Designing a nanobody against a RelE/ParE family toxin

The target is a type II toxin-antitoxin system RelE/ParE family toxin from an Omnitrophica bacterium.

Target sequence: MRVVKRPLARLDTLEIYAYLAEESEMAADRFLENLDKSYNRLLEFPLIGHEASLPFPEYAGLRVWHVPEFEDYLVFYIPHDEEIEVFRVLHGMRDIGSLF

Starting nanobody, numbered sequentially rather than by an antibody scheme: QVQLVESGGGLVQPGGSLRLSCAASGIIIYDYVGGWYRQAPGKQRELVARSLPSGIINYADSVKGRFTISRDNDKSTVYLQMNSLKPEDTAVYYCNIIYYDEPRGRIYNSWGQGTQVTVSS

Folding the sequences together gives this model.
Amino acid sequence: MRVVKRPLARLDTLEIYAYLAEESEMAADRFLENLDKSYNRLLEFPLIGHEASLPFPEYAGLRVWHVPEFEDYLVFYIPHDEEIEVFRVLHGMRDIGSLF
Amino acid sequence: QVQLVESGGGLVQPGGSLRLSCAASGIIIYDYVGGWYRQAPGKQRELVARSLPSGIINYADSVKGRFTISRDNDKSTVYLQMNSLKPEDTAVYYCNIIYYDEPRGRIYNSWGQGTQVTVSS
């Protein structure tokens, strides 16, 4: 079982890193560590995230996981048989509906 | 990790222009955050301009309308066009690139060694 990141999820991660690194490169590095730990946790327990209540049929089965120590950052993913598909990594204060 | 080569700094009179270039070498990078920072003596490093892969560009308020960041992805090069230069723009300018290293599957935060910009009569 593996993690597959959509292009936008990769760009989200770069953008978050850049914002955090502006204040503290150490905080940015720790975010990446905890994001990687989140992906490993989701591989072990694919259904541990909460179901997303987005009104879009193309996102049926979408789940949300909070990044530990960076709890305002959310991993949006769909578990499949052989992979976890990561759609976005977003700050929870943004207008989530407009970003999908 | 890429090596960054900055160029285009120098001495210029107030009101003049300079164009800084930052070329990434070693590997071709596609998804990256490119930015320019500056540090004057005795001051903290500050963001000047940042180009996000989404197309969003951020400028410091002090340079809006005078500076333009751009990139040439075919050359993995980031530019800073600096117009209407003022003495307060005097600083060492640093290129910053944050990117995915696809062979290693990780994010790197790379900095150039800096290029001096001096605006003086």

All the structures and binding outcomes here come from prediction, and none has been measured.

1. For binding to the target, Glu102→Phe is predicted to be neutral. Glu102, in the binder's CDR3, forms a salt bridge with the target's Arg10, and the phenylalanine rests against that same arginine. An aromatic ring can be a reasonable partner for an arginine side chain, so the new contact may make up for the lost charge pair, or the pair may contribute little to begin with. The starting design remains the reference, the one on which the next change is made.

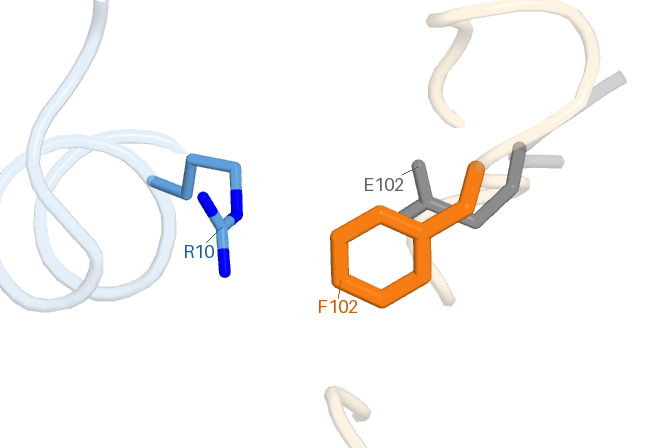
Glu102→Phe beside target Arg10, with the old side chain in gray, the new one in orange and the target's residues in blue. Dashes in these pictures mark polar contacts in a single prediction; the discussion ignores those that don't recur across predictions.

2. Note on Tyr100→Ser with Gly105→Asp, both in CDR3: predicted binding goes up. Tyr100 lies against target Arg10 and Leu14 and hydrogen bonds to the Arg10 backbone, whereas the small serine only grazes Leu14. Gly105 has no lasting contact with the target, but an aspartate there forms salt bridges with target Lys5, on a strand, and Arg10, on a helix. The new charge pairing plausibly outweighs the loss of the tyrosine's contacts, although this step does not separate the two changes. Both go into the new reference.

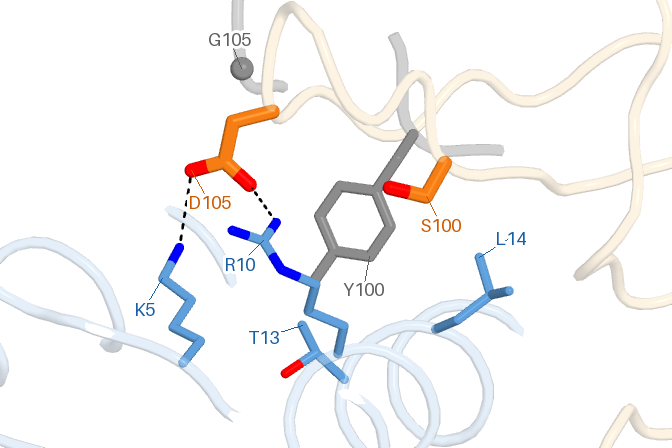
Tyr100→Ser and Gly105→Asp with target Lys5, Arg10, Thr13 and Leu14.

3. The modelled grip of the Asn109→Asp variant on the target loosens. Asn109, in CDR3, sits against target Tyr17 and hydrogen bonds to target Glu25. Aspartate has nearly the same shape and keeps the Tyr17 contact, but it lacks the amide that donates the hydrogen bond and puts a negative charge close to Glu25. Exchanging an attraction for a repulsion is the likely cost, and the reference keeps Asn109.

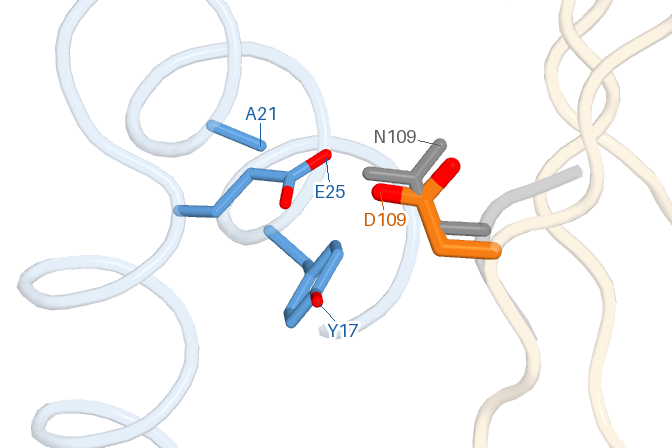
Asn109→Asp near target Tyr17, Ala21 and Glu25.

4. With Ser54→Pro and Glu102→Pro introduced, the binder's predicted affinity falls. Ser54, in CDR2, is tied to target Glu15 by backbone and side-chain hydrogen bonding. Proline has neither a backbone NH nor a hydroxyl, and it makes no stable contact there. In CDR3, Pro102 gives up the salt bridge to target Arg10, and the binder's Asp105 loses its own bridge to that arginine. Both loops shed polar contacts, so either change could be responsible, and neither is kept.

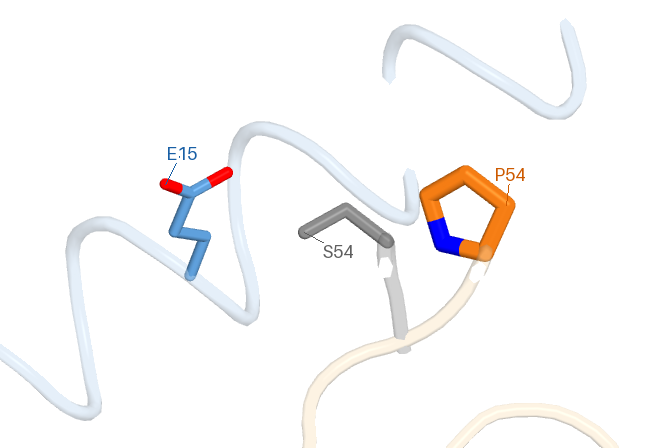
Ser54→Pro beside target Glu15.

5. In silico, the affinity of the variant carrying Ser54→Gly and Ile98→Phe declines sharply relative to the reference. The variant cannot be placed on the target with confidence, so only the old contacts offer clues. Glycine removes the hydroxyl that Ser54 presents to target Glu15, while phenylalanine brings a larger, flat ring to the spot where CDR3's Ile98 fits against target Tyr17 and Ala18. Lost hydrogen bonding, a more flexible CDR2 and crowding at the helix are all possible causes. The reference is unchanged.

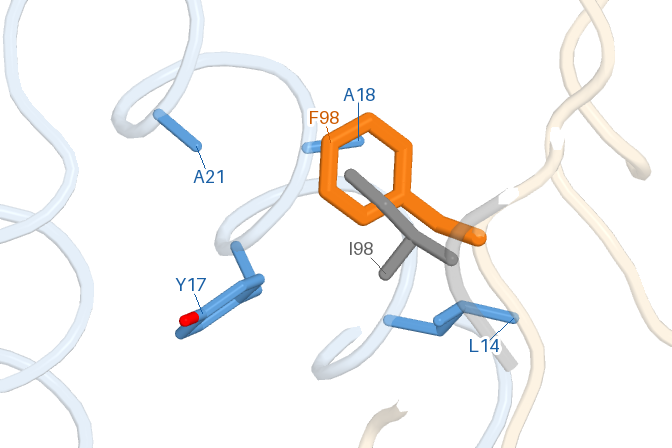
Ile98→Phe with target Leu14, Tyr17, Ala18 and Ala21.

6. For binding to the target, Pro53→Asn together with Glu102→Pro is computed to be detrimental. Pro53, in CDR2, nestles against target Leu11 and Glu15, and asparagine retains only the Leu11 contact. Pro102 again offers nothing in place of the salt bridge to target Arg10, and the binder's Asn109 also comes away from target Tyr17. With losses in several places, this step alone cannot apportion the blame. Both changes are dropped.

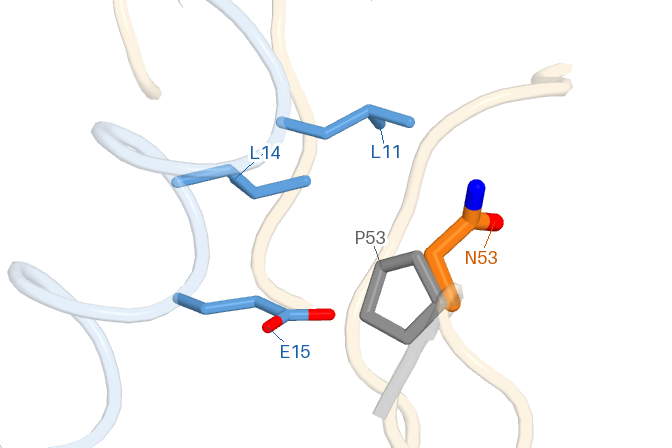
Pro53→Asn with target Leu11, Leu14 and Glu15.

7. Note on Arg50→Asn with Ile107→Glu: predicted binding goes down steeply, and no reliable bound arrangement emerges. In the reference, Arg50 of CDR2 pairs with target Glu22, and Ile107 of CDR3 fills a largely nonpolar patch made of target Thr13, Leu14, Tyr17 and Leu32. A neutral asparagine cannot reproduce the salt bridge, and a glutamate in that patch would probably have to shed water without finding a countercharge. Either could be damaging, and the reference keeps both original residues.

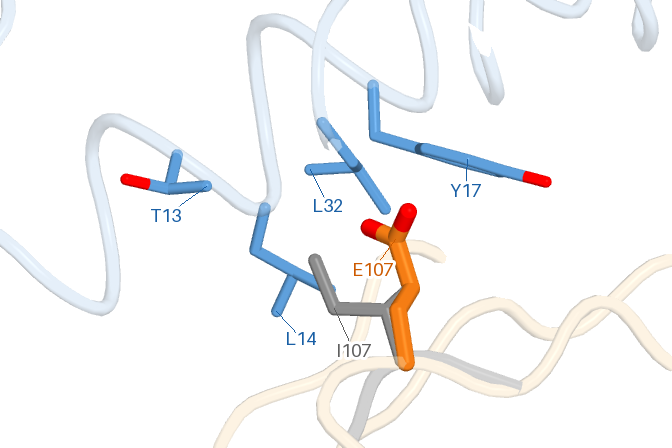
Ile107→Glu, with the variant laid onto the earlier design's pose, among target Thr13, Leu14, Tyr17 and Leu32.

8. The predicted grip of the variant with Tyr99→Val and Asn109→Tyr loosens greatly. Of these CDR3 residues, Tyr99 only brushes target Leu14, while Asn109 touches target Tyr17 and hydrogen bonds to target Glu25. The variant's position on the target is too uncertain to show what replaces those contacts. A tyrosine may be too bulky for the space the asparagine occupies, and Tyr99 may help shape its own loop, but both ideas are inferences. Neither change is carried forward.

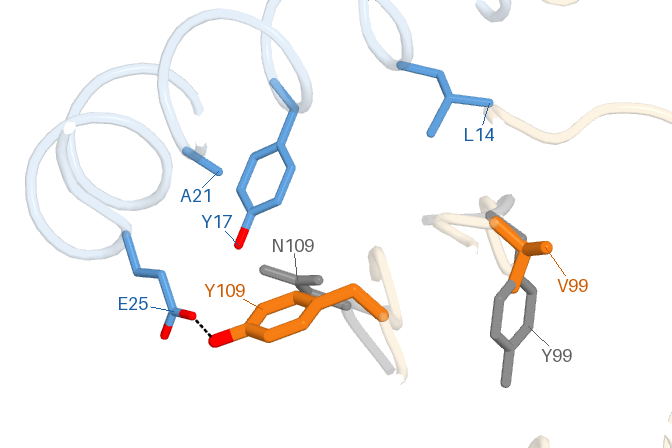
Asn109→Tyr and Tyr99→Val with target Leu14, Tyr17, Ala21 and Glu25.

9. With Pro53→Val introduced, the computed affinity for the target falls. Valine still meets target Leu11, but the proline's close fit against target Glu15 gives way to a backbone hydrogen bond with that residue. Replacing proline frees a backbone NH, which makes such a bond possible. Here it seems not to repay the loss of the snug fit, or perhaps of the loop shape that supports it. Pro53 stays in the reference.

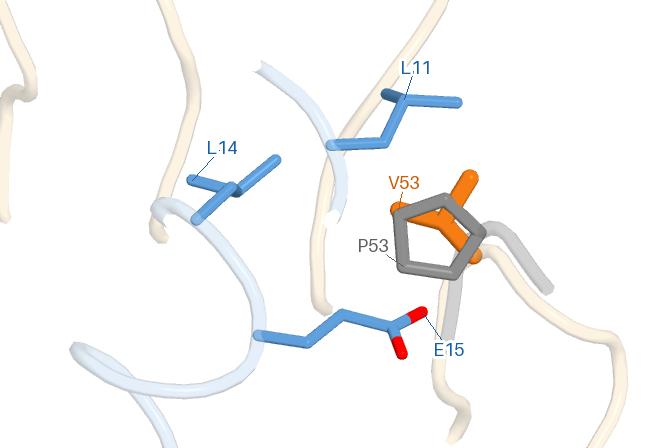
Pro53→Val against target Leu11, Leu14 and Glu15.

10. In silico, the Pro53→Asn variant's affinity declines relative to the reference. As in step 6, the asparagine keeps contact with target Leu11 and loses it with target Glu15. This time the change stands alone, so it is enough to lower predicted binding without any help from Glu102→Pro. Like the valine result, it suggests that close contact between this part of CDR2 and Glu15 matters. The change is set aside.

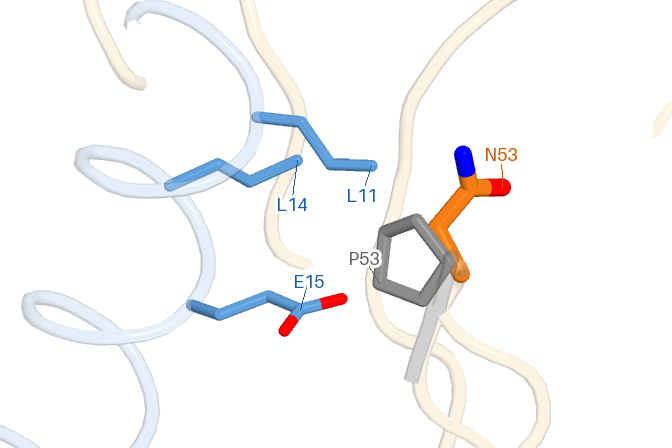
Pro53→Asn next to target Leu11, Leu14 and Glu15.

11. For binding to the target, Ser54→Lys plus Asn109→Phe is predicted to be strongly detrimental. No trustworthy model of the complex results. Each change removes a small hydrogen-bonding residue from beside a target glutamate: Ser54 from Glu15 and Asn109 from Glu25. Lysine might look attractive near an acid, but its long chain may not fit where serine does, and phenylalanine has no side-chain donor at all. Their separate effects are unknown, and the reference stands.

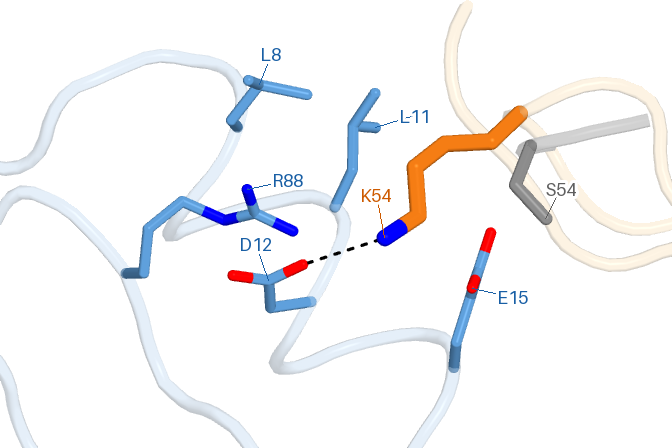
Ser54→Lys with target Leu8, Leu11, Asp12, Glu15 and Arg88.

12. Note on Asn58→Lys with Ser100→Ile: modelled binding goes up. Asn58, in CDR2, makes no consistent contact, whereas lysine reaches target Glu22 and joins the binder's Arg50 in pairing with it. In CDR3, isoleucine settles against target Arg10 and Leu14, where serine hardly reaches the leucine. Other binder residues gain too: Ile98 now meets target Leu14, Asp105 leans on target Lys5, and framework Trp111 hydrogen bonds to target Glu25. Better charge matching and fuller nonpolar coverage may both contribute, and the pair becomes part of the reference.

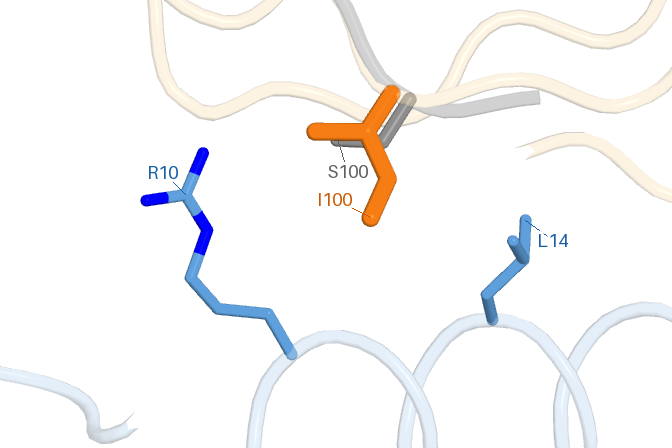
Ser100→Ile beside target Arg10 and Leu14.

13. The predicted grip of the Tyr32→Trp variant on the target tightens. This CDR1 position makes only glancing contact with target Leu14 with either ring, and elsewhere the binder's Asp105 stops leaning on target Lys5, though their salt bridge remains. The contacts do not explain the gain. The larger ring might support the binder's own loops, but that is conjecture. Trp32 is carried forward in the new reference.

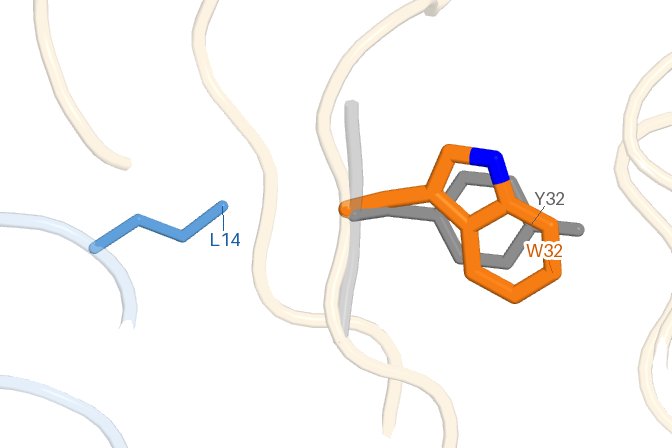
Tyr32→Trp near target Leu14.

14. With Val33→Trp and Leu52→Gln introduced, the expected affinity falls. Val33, in CDR1, fits against target Leu14 and Ala18, while tryptophan contacts Glu15 and Ala18. Leu52, in CDR2, lies along target Glu15, and glutamine does not hold that contact. The binder's Pro53 and Ser54 also lose their hold on Glu15. The bulky tryptophan may be displacing CDR2, or the loop may be missing the leucine's support. Neither change is adopted.

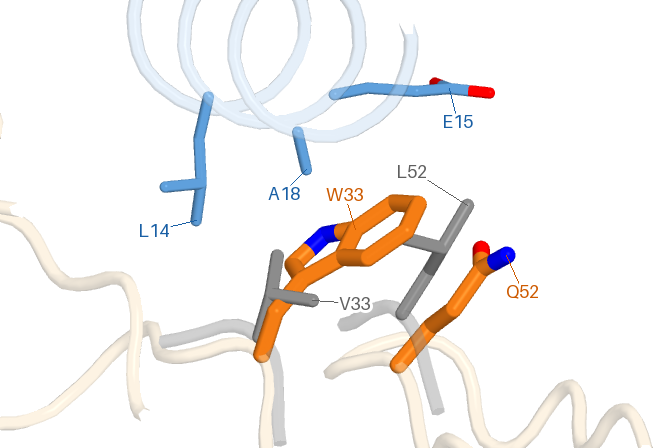
Val33→Trp and Leu52→Gln with target Leu14, Glu15 and Ala18.

15. In silico, the variant with Pro53→Ala and Asn109→Gln has lower affinity than the reference. Alanine gains a backbone hydrogen bond to target Glu15 but loses the proline's close fit against target Leu11 and Glu15. Glutamine, one carbon longer than asparagine, preserves the hydrogen bond to target Glu25 but no longer rests on target Tyr17. At both sites hydrogen bonding is present while surface contact is lost, which suggests that shape matters as well as polar pairing. The reference stays as it is.

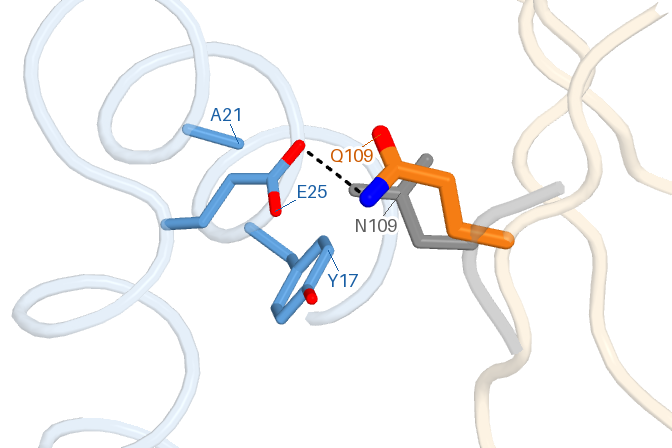
Asn109→Gln with target Tyr17, Ala21 and Glu25.

16. For binding to the target, Leu52→Gly with Pro53→Val is predicted to be neutral. Glycine leaves position 52 scarcely in contact with target Glu15. Val53, however, now fits against both target Leu11 and Glu15 while making its backbone hydrogen bond to Glu15, and the binder's Arg50 gains a hydrogen bond to the backbone of target Ala18. Since valine alone is unfavorable in step 9, removing the neighboring leucine apparently compensates, perhaps by giving the loop room to settle. With no clear gain, the reference keeps Leu52 and Pro53.

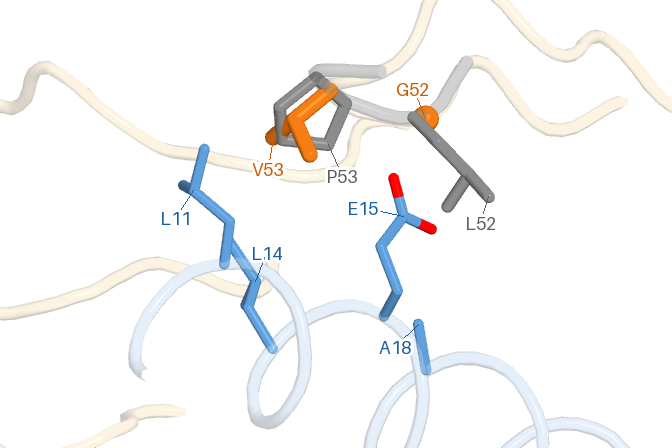
Pro53→Val and Leu52→Gly with target Leu11, Leu14, Glu15 and Ala18.

17. Note on Ile98→Phe with Ile100→Glu: computed binding goes down by a wide margin. Phe98 keeps contact with target Tyr17 and Ala18 and reaches Ala21, but leaves Leu14. Glu100 forms a salt bridge with target Arg10 in place of the isoleucine's fit against Arg10 and Leu14. The binder's Asn109 also slips off target Tyr17, and its Trp111 loses the hydrogen bond to target Glu25. The new charge pair seems poor compensation for withdrawing from Leu14 and disturbing the neighbors. Phe98 also features in the large drop at step 5, which makes it suspect, though it is never tested alone. Both changes are discarded.

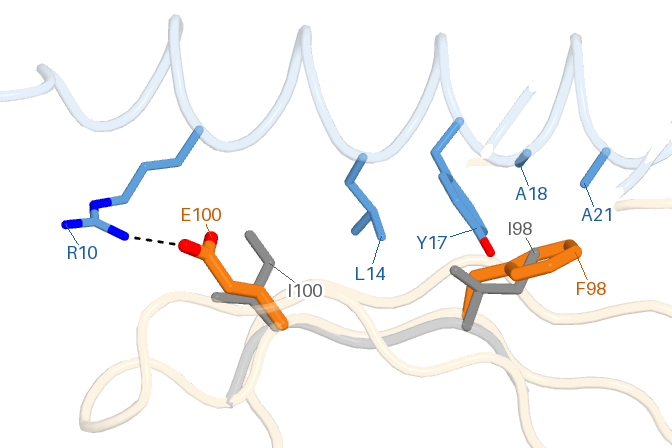
Ile98→Phe and Ile100→Glu with target Arg10, Leu14, Tyr17, Ala18 and Ala21.

18. The modelled grip of the Tyr99→Ala variant on the target loosens. Tyrosine and alanine alike only skim target Leu14, so direct contacts do not account for the difference. The ring may help hold CDR3 in shape between the binder's Ile98 and Ile100, an idea that also fits the result with valine in step 8. The reference retains Tyr99.

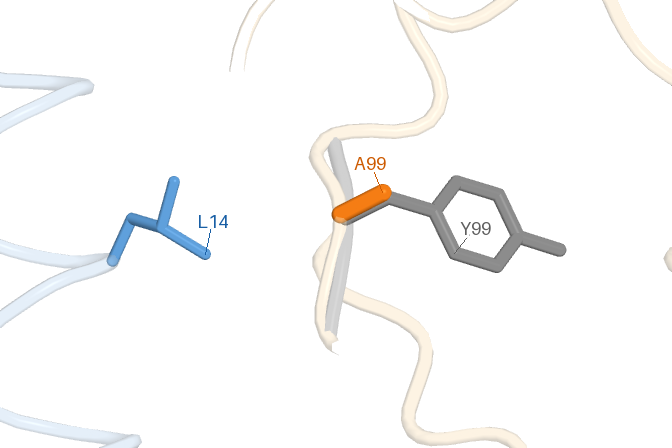
Tyr99→Ala near target Leu14.

The best design overall is the reference set in step 13. It differs from the start by Tyr32→Trp, Asn58→Lys, Tyr100→Ile (by way of serine) and Gly105→Asp. It is predicted to bind far better than the starting nanobody, and its interface is modelled with confidence.

Final sequence: QVQLVESGGGLVQPGGSLRLSCAASGIIIYDWVGGWYRQAPGKQRELVARSLPSGIIKYADSVKGRFTISRDNDKSTVYLQMNSLKPEDTAVYYCNIIYIDEPRDRIYNSWGQGTQVTVSS

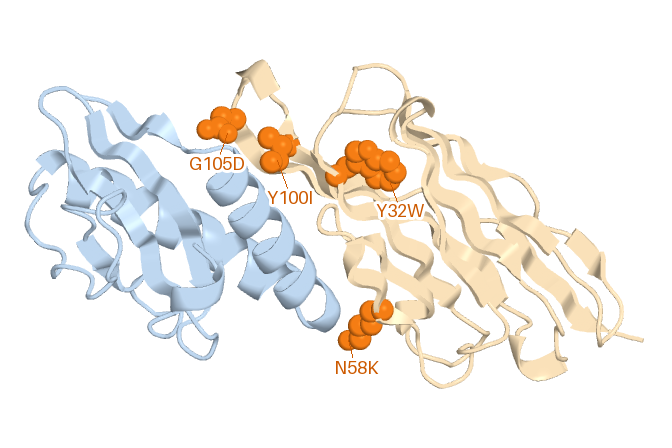
The whole final complex, with the target in pale blue, the binder in pale orange and the side chains that differ from the start as orange spheres.

The predictions favor a binder that covers the target's helical surface around Leu14, Tyr17 and Ala18 with medium-sized aliphatic side chains. The binder's Val33, Ile98, Ile100 and Ile107 do this job, with Ile107 also reaching target Thr13 and Leu32. Variants that bring a large ring to position 33 or 98, or a glutamate to position 100 or 107, fare worse, although each carries a second change.

Around that center, the predictions favor complementary charges. At one end, the binder's acidic Glu102 and Asp105 meet target Arg10 and Lys5 respectively, and position 102 also tolerates phenylalanine. At the other, the binder's basic Arg50 and Lys58 pair with target Glu22, with framework Leu47 alongside. Target Glu15 and Glu25 appear to suit neutral hydrogen-bond donors that fit closely. Glu15 takes the binder's Ser54, supported by Leu52 and Pro53, and Glu25 takes the binder's Asn109 and Trp111.

The predictions argue against a negative charge next to target Glu25, against bulky replacements for the binder's Ser54 and Asn109, and against trading the close fit at position 53 for a hydrogen bond alone. They also favor tryptophan at binder position 32 and keeping tyrosine at 99, even though both residues make very little contact with the target.